Fitting a nanobody to a citrate lyase acyl carrier protein

The site on the citrate lyase acyl carrier protein from Phascolarctobacterium poses a problem of mixed chemistry. One helix presents a row of glutamates alongside leucines, a lysine and a histidine, with an isoleucine and another glutamate nearby. A binder has to cover the greasy side chains while leaving the charged ones a partner or access to water. All the structures and binding outcomes here are computed, and none has been measured.

The target sequence: MVFHGSESACGTNSKGDAIVTIEITKKDGIQIEIVSKVLKKYGESIKESVLEILHAFKIENANVLVEDFGALDFVIRARTETAVRRNLALKEA

The starting nanobody (VHH): QVQLVESGGGLVQVGGSLRLSCVVSGSIGRTYIIGWYRQAPGKRREMVADIFSSGRTDYAGSVKGRFTISRDNAKKTSYLQMNNVKPEDTGVYYCRLFSNRSYWGQGTQVTVSS

Co-folded model of the target and the binder:
């Protein structure tokens, strides 16, 4: 995933966590890349958790990288929300 | 190549019931959110209900308790059951699929008559 210098992130590489990096964009829809050190069966669940947050914030265009270290869905949602709020604050500045 | 087709709209009397369907065709992944929206003449399109892949739902306050959204993943279809309809429910109803972008159907007209 290539970012263009206006991304924000939340999370750590600790076991049971994830690092979510988001750059809200103006076009080309939602691009989600998931890098997981654990079972691939969680990839769709991670994608849905990210989409839930983007939907709640009415975000139609973004680049999202999820580096997963075994996070449960609620952790993914929490990190995603914080990353979104940080990116929105950055773009208002 | 993702296409959404709504059906089931029409004329319904106040207090009546109507069921809308949205059929999704084309290549989509397994993870997407389906929503129903409506637009009355001269007004902005507003959210009515959402259903997530998990089966979790969310409703606008004005329809909660009267409308039920559901999905059949095998048929790639969403349903909106509209019960105890009111004149304010009149409008064009659209289904939306949110995945890598928003996809919208053409809309189906619902008209509530007294």
């Amino acid at each position: 995933m290539v970012f263009h210098g206006s991304e924000s992130a939340c999370g750590t590489n600790s076991k049971g966590d994830a690092i979510v990096t988001i750059e809200i964009t103006k076009k080309d829809g939602i691009q989600i890349e998931i890098v997981s050190k654990v079972l691939k069966k969680y990839g769709e669940s991670i994608k849905e958790s990210v989409l839930e947050i983007l939907h709640a914030f009415k975000i139609e265009n973004a680049n999202v990288l999820v580096e997963d270290f075994g996070a449960l869905d609620f952790v993914i949602r929490a990190r995603t929300e914080t990353a979104v709020r940080r990116n929105l604050a950055l773009k208002e500045a | 190549q993702v296409q959404l087709v709504e059906s089931g709209g029409g004329l319904v009397q106040v207090g009546g019931s109507l069921r809308l369907s949205c059929v999704v065709s084309g290549s989509i992944g397994r993870t997407y959110i389906i929503g129903w929206y409506r637009q009355a003449p001269g007004k902005r399109r507003e959210m009515v209900a959402d259903i997530f892949s998990s089966g979790r739902t969310d409703y606008a306050g004005s329809v909660k308790g009267r409308f039920t959204i559901s999905r059949d993943n095998a048929k790639k279809t969403s349903y909106l059951q509209m019960n105890n309809v009111k004149p304010e429910d009149t409008g064009v109803y659209y289904c939306r699929l949110f995945s890598n972008r928003s996809y919208w159907g053409q809309g189906t007209q619902v008209t509530v008559s007294s």

Residues are numbered sequentially along each chain, not by an antibody scheme. At the outset, the nanobody's CDR1 lies against target Glu44, Lys47, Glu48, Leu51 and His55. CDR2 meets target Glu48, Glu52 and His55, while CDR3 reaches Ile30, Leu51, Leu54, His55 and Glu60. Every mutation is in the nanobody, and each design is built on and compared with the template, meaning the best design so far.

What does p.Arg101Glu + p.Ser102Thr do in CDR3? Result: the design ranks lower. In the template, Arg101 grazes target Asp28 and Ser102 hydrogen-bonds to target Glu60. The mutant cannot be placed on the target with confidence. A new negative charge near Asp28 could be unwelcome, as could a methyl group beside the hydroxyl, but the pair leaves the cause open.

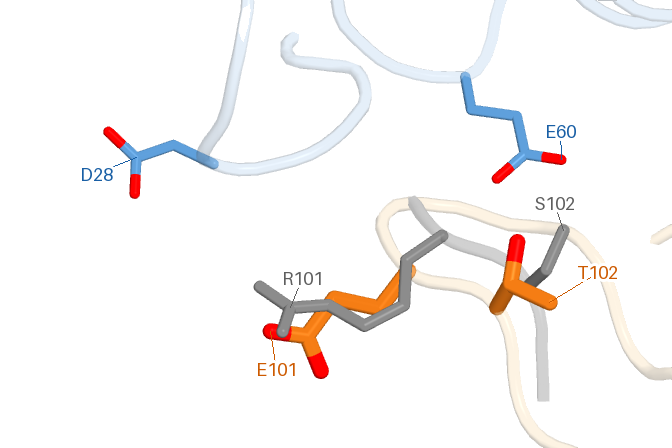
Mutations p.Arg101Glu + p.Ser102Thr near target Asp28 and Glu60, with old side chains in gray, new ones in orange and target residues in blue. Dashes in these pictures mark polar contacts in a single prediction; the text counts only contacts that most of the models share.

How does p.Asp50Glu fare in CDR2? Result: predicted affinity is lower. Asp50 rests against target His55 and hydrogen-bonds to it, whereas the glutamate version has no reliable docking position. The charge is the same, so the extra methylene may carry the carboxylate past its partner.

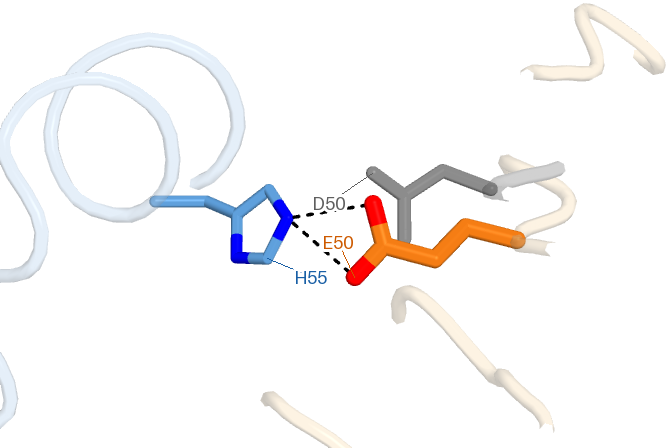
Mutation p.Asp50Glu beside target His55.

What comes of p.Ser53His + p.Arg101Lys? Result: the design underperforms in silico. Ser53 in CDR2 bonds through its backbone to target Glu48, and Arg101 only brushes Asp28. With both changed, the model settles on no clear complex. Lysine keeps the positive charge, which makes the bulky histidine a tempting suspect, though an unproven one.

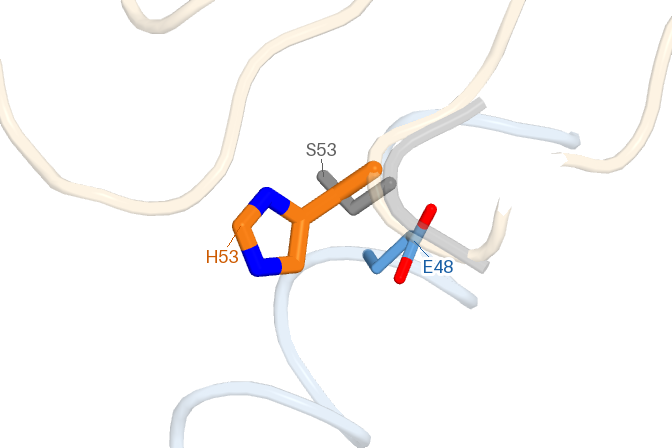
Mutation p.Ser53His beside target Glu48.

And p.Ile33Phe + p.Ser102Lys? Result: computed binding goes down. Ile33 in CDR1 sits against target Leu51 and His55, and Ser102 supplies its hydrogen bond to Glu60. Lysine could in principle pair with that glutamate, but no trustworthy arrangement emerges. Both replacements are larger than the originals, and either might crowd the interface.

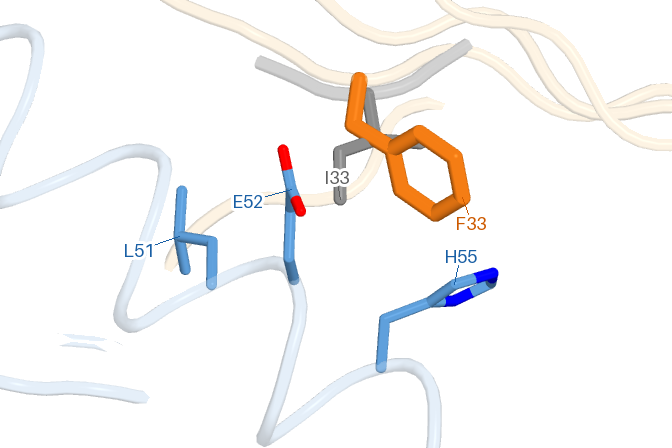
Mutation p.Ile33Phe, laid onto the template's pose, with target Leu51, Glu52 and His55.

Where does p.Phe52Val + p.Asn100Asp lead? Result: the design is less likely to bind, by the model. The template's Phe52 in CDR2 leans on target Glu52, while Asn100 in CDR3 makes a backbone-to-backbone hydrogen bond with target Ile30. The mutant's placement is uncertain, and the effect of a branched valine cannot be separated from that of an added negative charge.

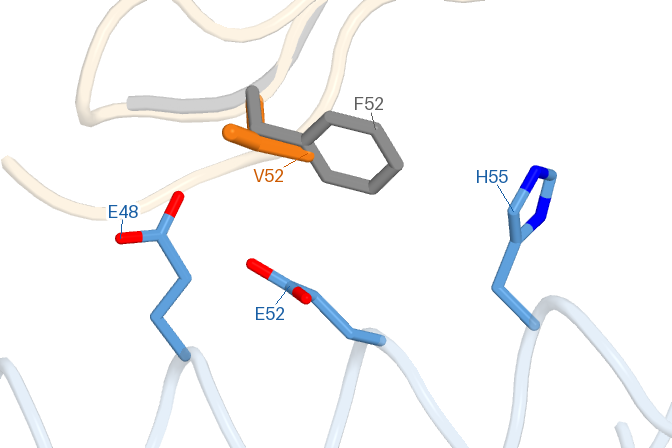
Mutation p.Phe52Val, laid onto the template's pose, with target Glu48, Glu52 and His55.

What about p.Ser53Lys alone? Result: it ranks lower. A positive charge looks like a natural match for target Glu48, yet the backbone bond that Ser53 makes there gives way to an unresolved complex. That bond requires the loop to come close to the helix, and a long side chain may obstruct the approach.

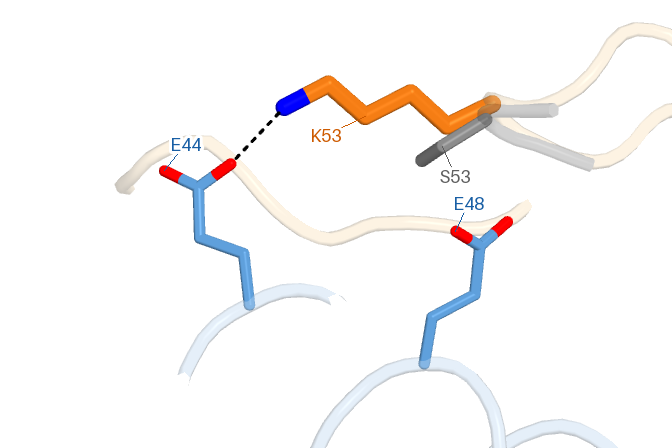
Mutation p.Ser53Lys near target Glu44 and Glu48.

What happens with p.Phe98Tyr in CDR3? Result: predicted affinity is higher, and this becomes the template. Phe98 nestles among target Ile30, Leu51, Leu54 and His55. Tyrosine keeps all of that packing and adds hydrogen bonds to the backbone of target His55 and Ile59. The ring suits the greasy part of the pocket, and the hydroxyl appears to satisfy polar backbone groups at its edge.

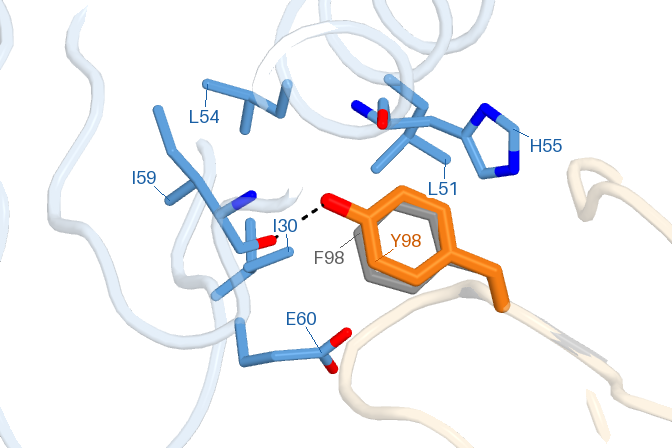
Mutation p.Phe98Tyr among target Ile30, Leu51, Leu54, His55, Ile59 and Glu60.

How does the model respond to p.Asn100Gln? Result: computed binding goes down sharply. Asn100 pairs its backbone with that of target Ile30, but the glutamine version finds no convincing fit. Glutamine has the same backbone atoms and the same amide, so the contacts do not explain the drop. Asparagine may favor the local loop shape.

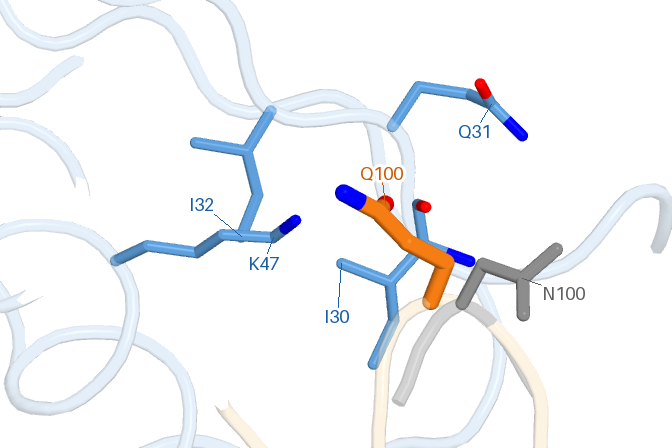
Mutation p.Asn100Gln near target Ile30, Gln31, Ile32 and Lys47.

What is the effect of p.Ser102Ala? Result: the design ranks far lower. Alanine lacks the hydroxyl that Ser102 offers to target Glu60, and the model can no longer position the nanobody reliably. Since little else changes, this small hydrogen bond probably helps secure CDR3.

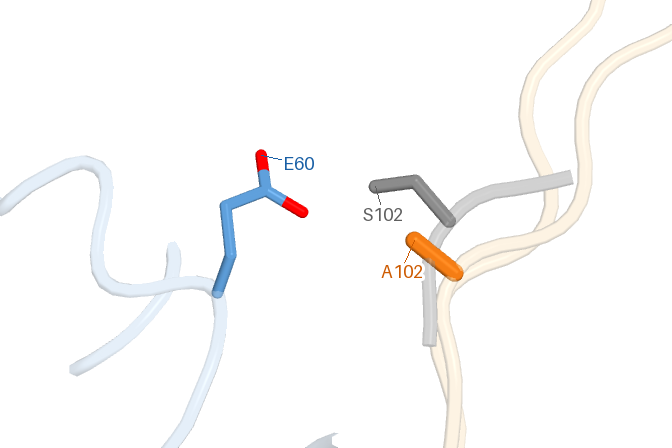
Mutation p.Ser102Ala beside target Glu60.

How does p.Tyr98Ile compare? Result: it underperforms in silico by a wide margin. Tyr98 both fills the pocket around target Leu51 and Leu54 and bonds to the backbone of His55 and Ile59. With isoleucine, no dependable complex forms in the model. Greasiness alone seems insufficient without the reach, flat ring and hydroxyl of tyrosine.

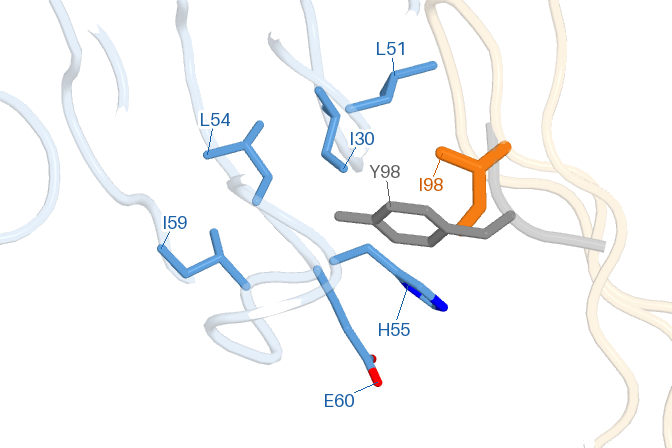
Mutation p.Tyr98Ile among target Ile30, Leu51, Leu54, His55, Ile59 and Glu60.

What does p.Ser53Glu bring? Result: predicted affinity is much lower. Where Ser53 holds its backbone to target Glu48, the mutant has no well-defined position. Repulsion from target Glu44 and Glu48 may contribute, but lysine also loses here, so size is the more consistent explanation.

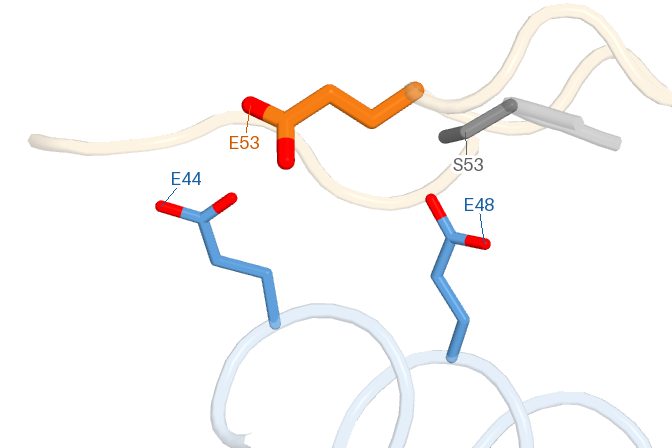
Mutation p.Ser53Glu near target Glu44 and Glu48.

What follows from p.Thr31Val + p.Asp58Asn? Result: the design outperforms the template in silico and replaces it. Thr31 in CDR1 hydrogen-bonds to target Glu44 and lies against Lys47 and Glu48. Valine, nearly the same shape, gives up the bond and packs against all three, presumably along their carbon stems. Position 58 in CDR2 has no lasting target contact before or after, though losing a negative charge could help near an acidic surface. Neither mutation can be credited alone.

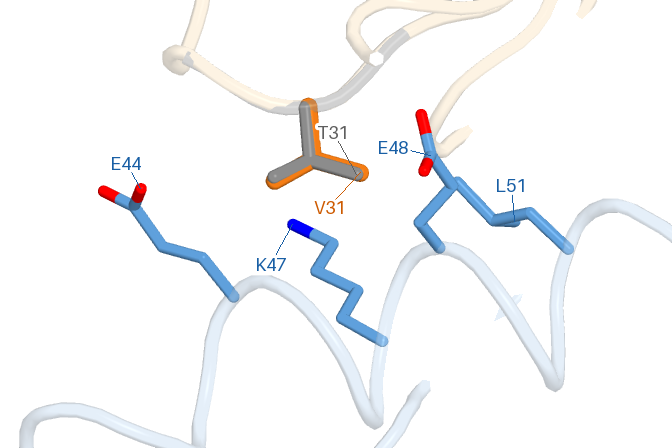
Mutation p.Thr31Val with target Glu44, Lys47, Glu48 and Leu51.

What does p.Phe52Gly do? Result: computed binding goes up, and the mutation is carried forward. The ring of Phe52 lies on target Glu52, whereas glycine merely skims Glu48. The nanobody's Ile33 now packs against target Glu52 instead. Removing the ring may let the surfaces settle together, or glycine may ease the CDR2 turn. The earlier valine came with a second mutation, so it says little about this position.

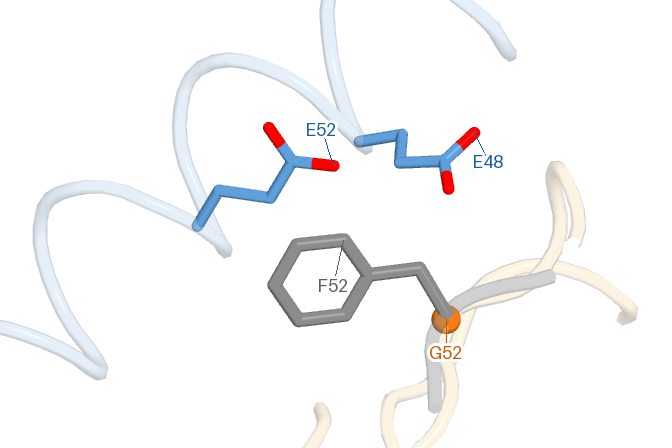
Mutation p.Phe52Gly near target Glu48 and Glu52.

How about p.Ser53Asp + p.Ser99Arg? Result: the design is far less likely to bind, by the model. Ser53 has its backbone bond to target Glu48, and Ser99 in CDR3 lightly touches target Ile30 and Leu51. The mutant's docking is unresolved. Aspartate brings extra bulk and like charge to the glutamates, while arginine brings a long charged chain to a greasy patch, and either could be responsible.

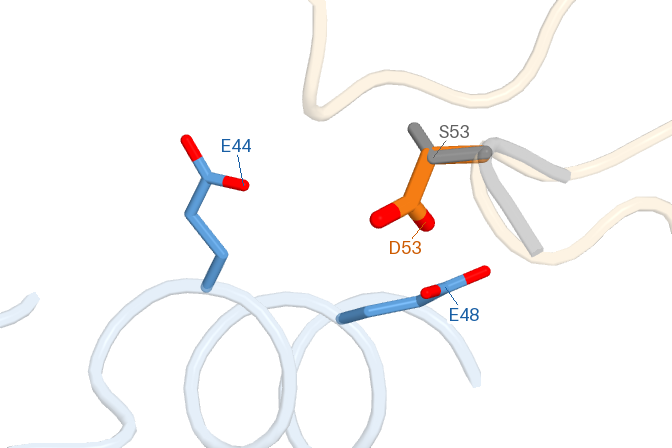
Mutation p.Ser53Asp, laid onto the template's pose, with target Glu44 and Glu48.

What happens under p.Tyr98Gly? Result: it ranks far lower. In this template, Tyr98 packs against target Ile30, Leu51, Leu54 and His55 and bonds to the backbone of Leu54, His55 and Ile59. Glycine retains only a glancing contact with Leu51. The nanobody shifts, and its Ile33 comes off target His55, suggesting that the tyrosine also holds neighboring contacts in place.

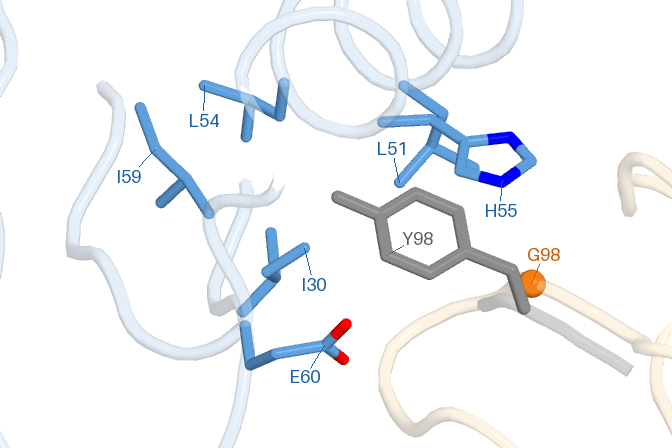
Mutation p.Tyr98Gly among target Ile30, Leu51, Leu54, His55, Ile59 and Glu60.

Where does p.Val31Met land? Result: predicted affinity is much lower. Methionine keeps valine's contacts with target Glu44 and Lys47 but loses Glu48. Over in CDR3, Arg96 also loses its hydrogen bond to target His55. A longer side chain may fit this spot poorly and nudge the rest of the interface out of register.

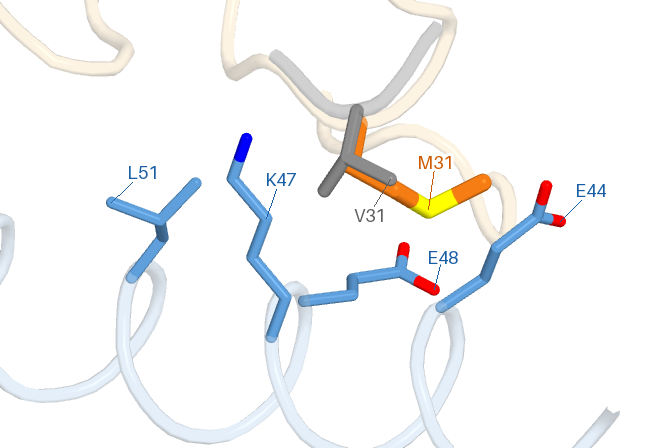
Mutation p.Val31Met with target Glu44, Lys47, Glu48 and Leu51.

And what of p.Asn100Tyr? Result: the design underperforms in silico. Tyrosine preserves the backbone bond to target Ile30 and adds packing against Ile30 and Ile32, but the nanobody's Arg96 no longer hydrogen-bonds to target His55. As with glutamine, replacing asparagine may disturb the shape of CDR3, here at a cost that the new packing does not repay.

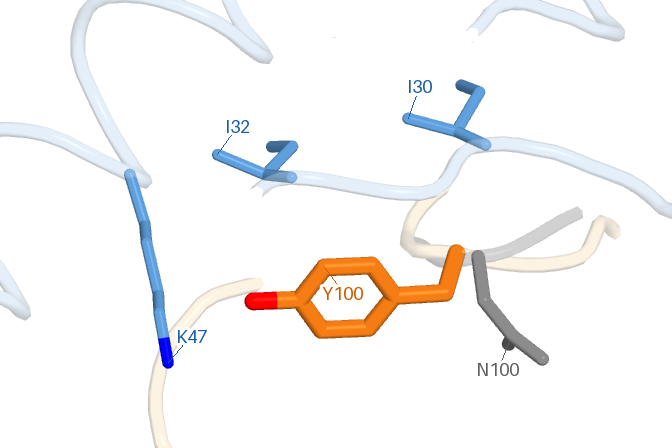
Mutation p.Asn100Tyr near target Ile30, Ile32 and Lys47.

What is the outcome of p.Ile33Lys + p.Asp50Gly? Result: computed binding goes down steeply. Ile33 covers target Glu52 and His55, while Asp50 by now makes only faint contact with His55. The model offers no credible placement for the mutant. Lysine may be a poor substitute for compact packing even beside a glutamate, or Asp50 may matter more than its contact suggests.

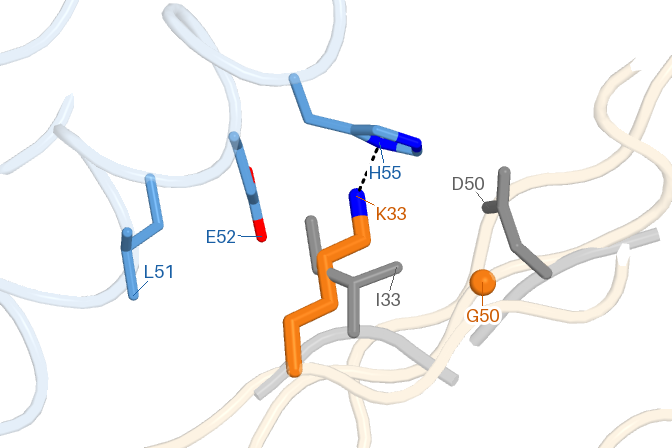
Mutations p.Ile33Lys + p.Asp50Gly near target Leu51, Glu52 and His55.

The best design overall carries p.Thr31Val + p.Phe52Gly + p.Asp58Asn + p.Phe98Tyr. It ranks far higher than the starting nanobody, although confidence in its predicted interface is only moderate.

Its sequence: QVQLVESGGGLVQVGGSLRLSCVVSGSIGRVYIIGWYRQAPGKRREMVADIGSSGRTNYAGSVKGRFTISRDNAKKTSYLQMNNVKPEDTGVYYCRLYSNRSYWGQGTQVTVSS

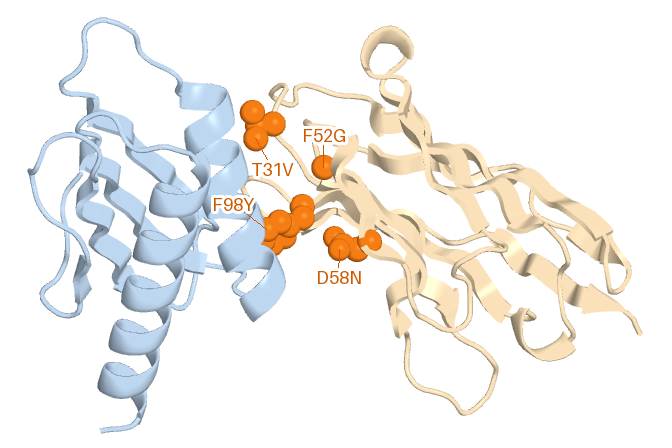
The whole final complex, with the target in pale blue, the nanobody in pale orange and the side chains that differ from the start as orange spheres.

So what does this target want? The predictions favor tyrosine at nanobody position 98, with its ring among target Ile30, Leu51, Leu54 and His55 and its hydroxyl bonded to the target backbone. Around it, Ser102 offers a hydroxyl to target Glu60, Arg96 engages both Glu60 and His55, and Asn100 pairs backbones with Ile30.

Along the helix, the predictions favor compact side chains on the nanobody: valine at 31, isoleucine at 33, glycine at 52 and serine at 53, where the backbone joins that of Ser54 in bonding to target Glu48. The nanobody's Arg30 and Arg56 form salt bridges with target Glu44 and Glu52, respectively, though neither is tested by mutation and Arg56 also sits near the like charge of target Arg77.

The changes to avoid, by the model, are longer side chains at nanobody positions 31, 50 and 53, replacing Asn100, and losing the ring at 98 or the hydroxyl at 102. An acidic surface is no reason in itself to add lysine: close shape matching and well-placed hydrogen bonds appear to count for more.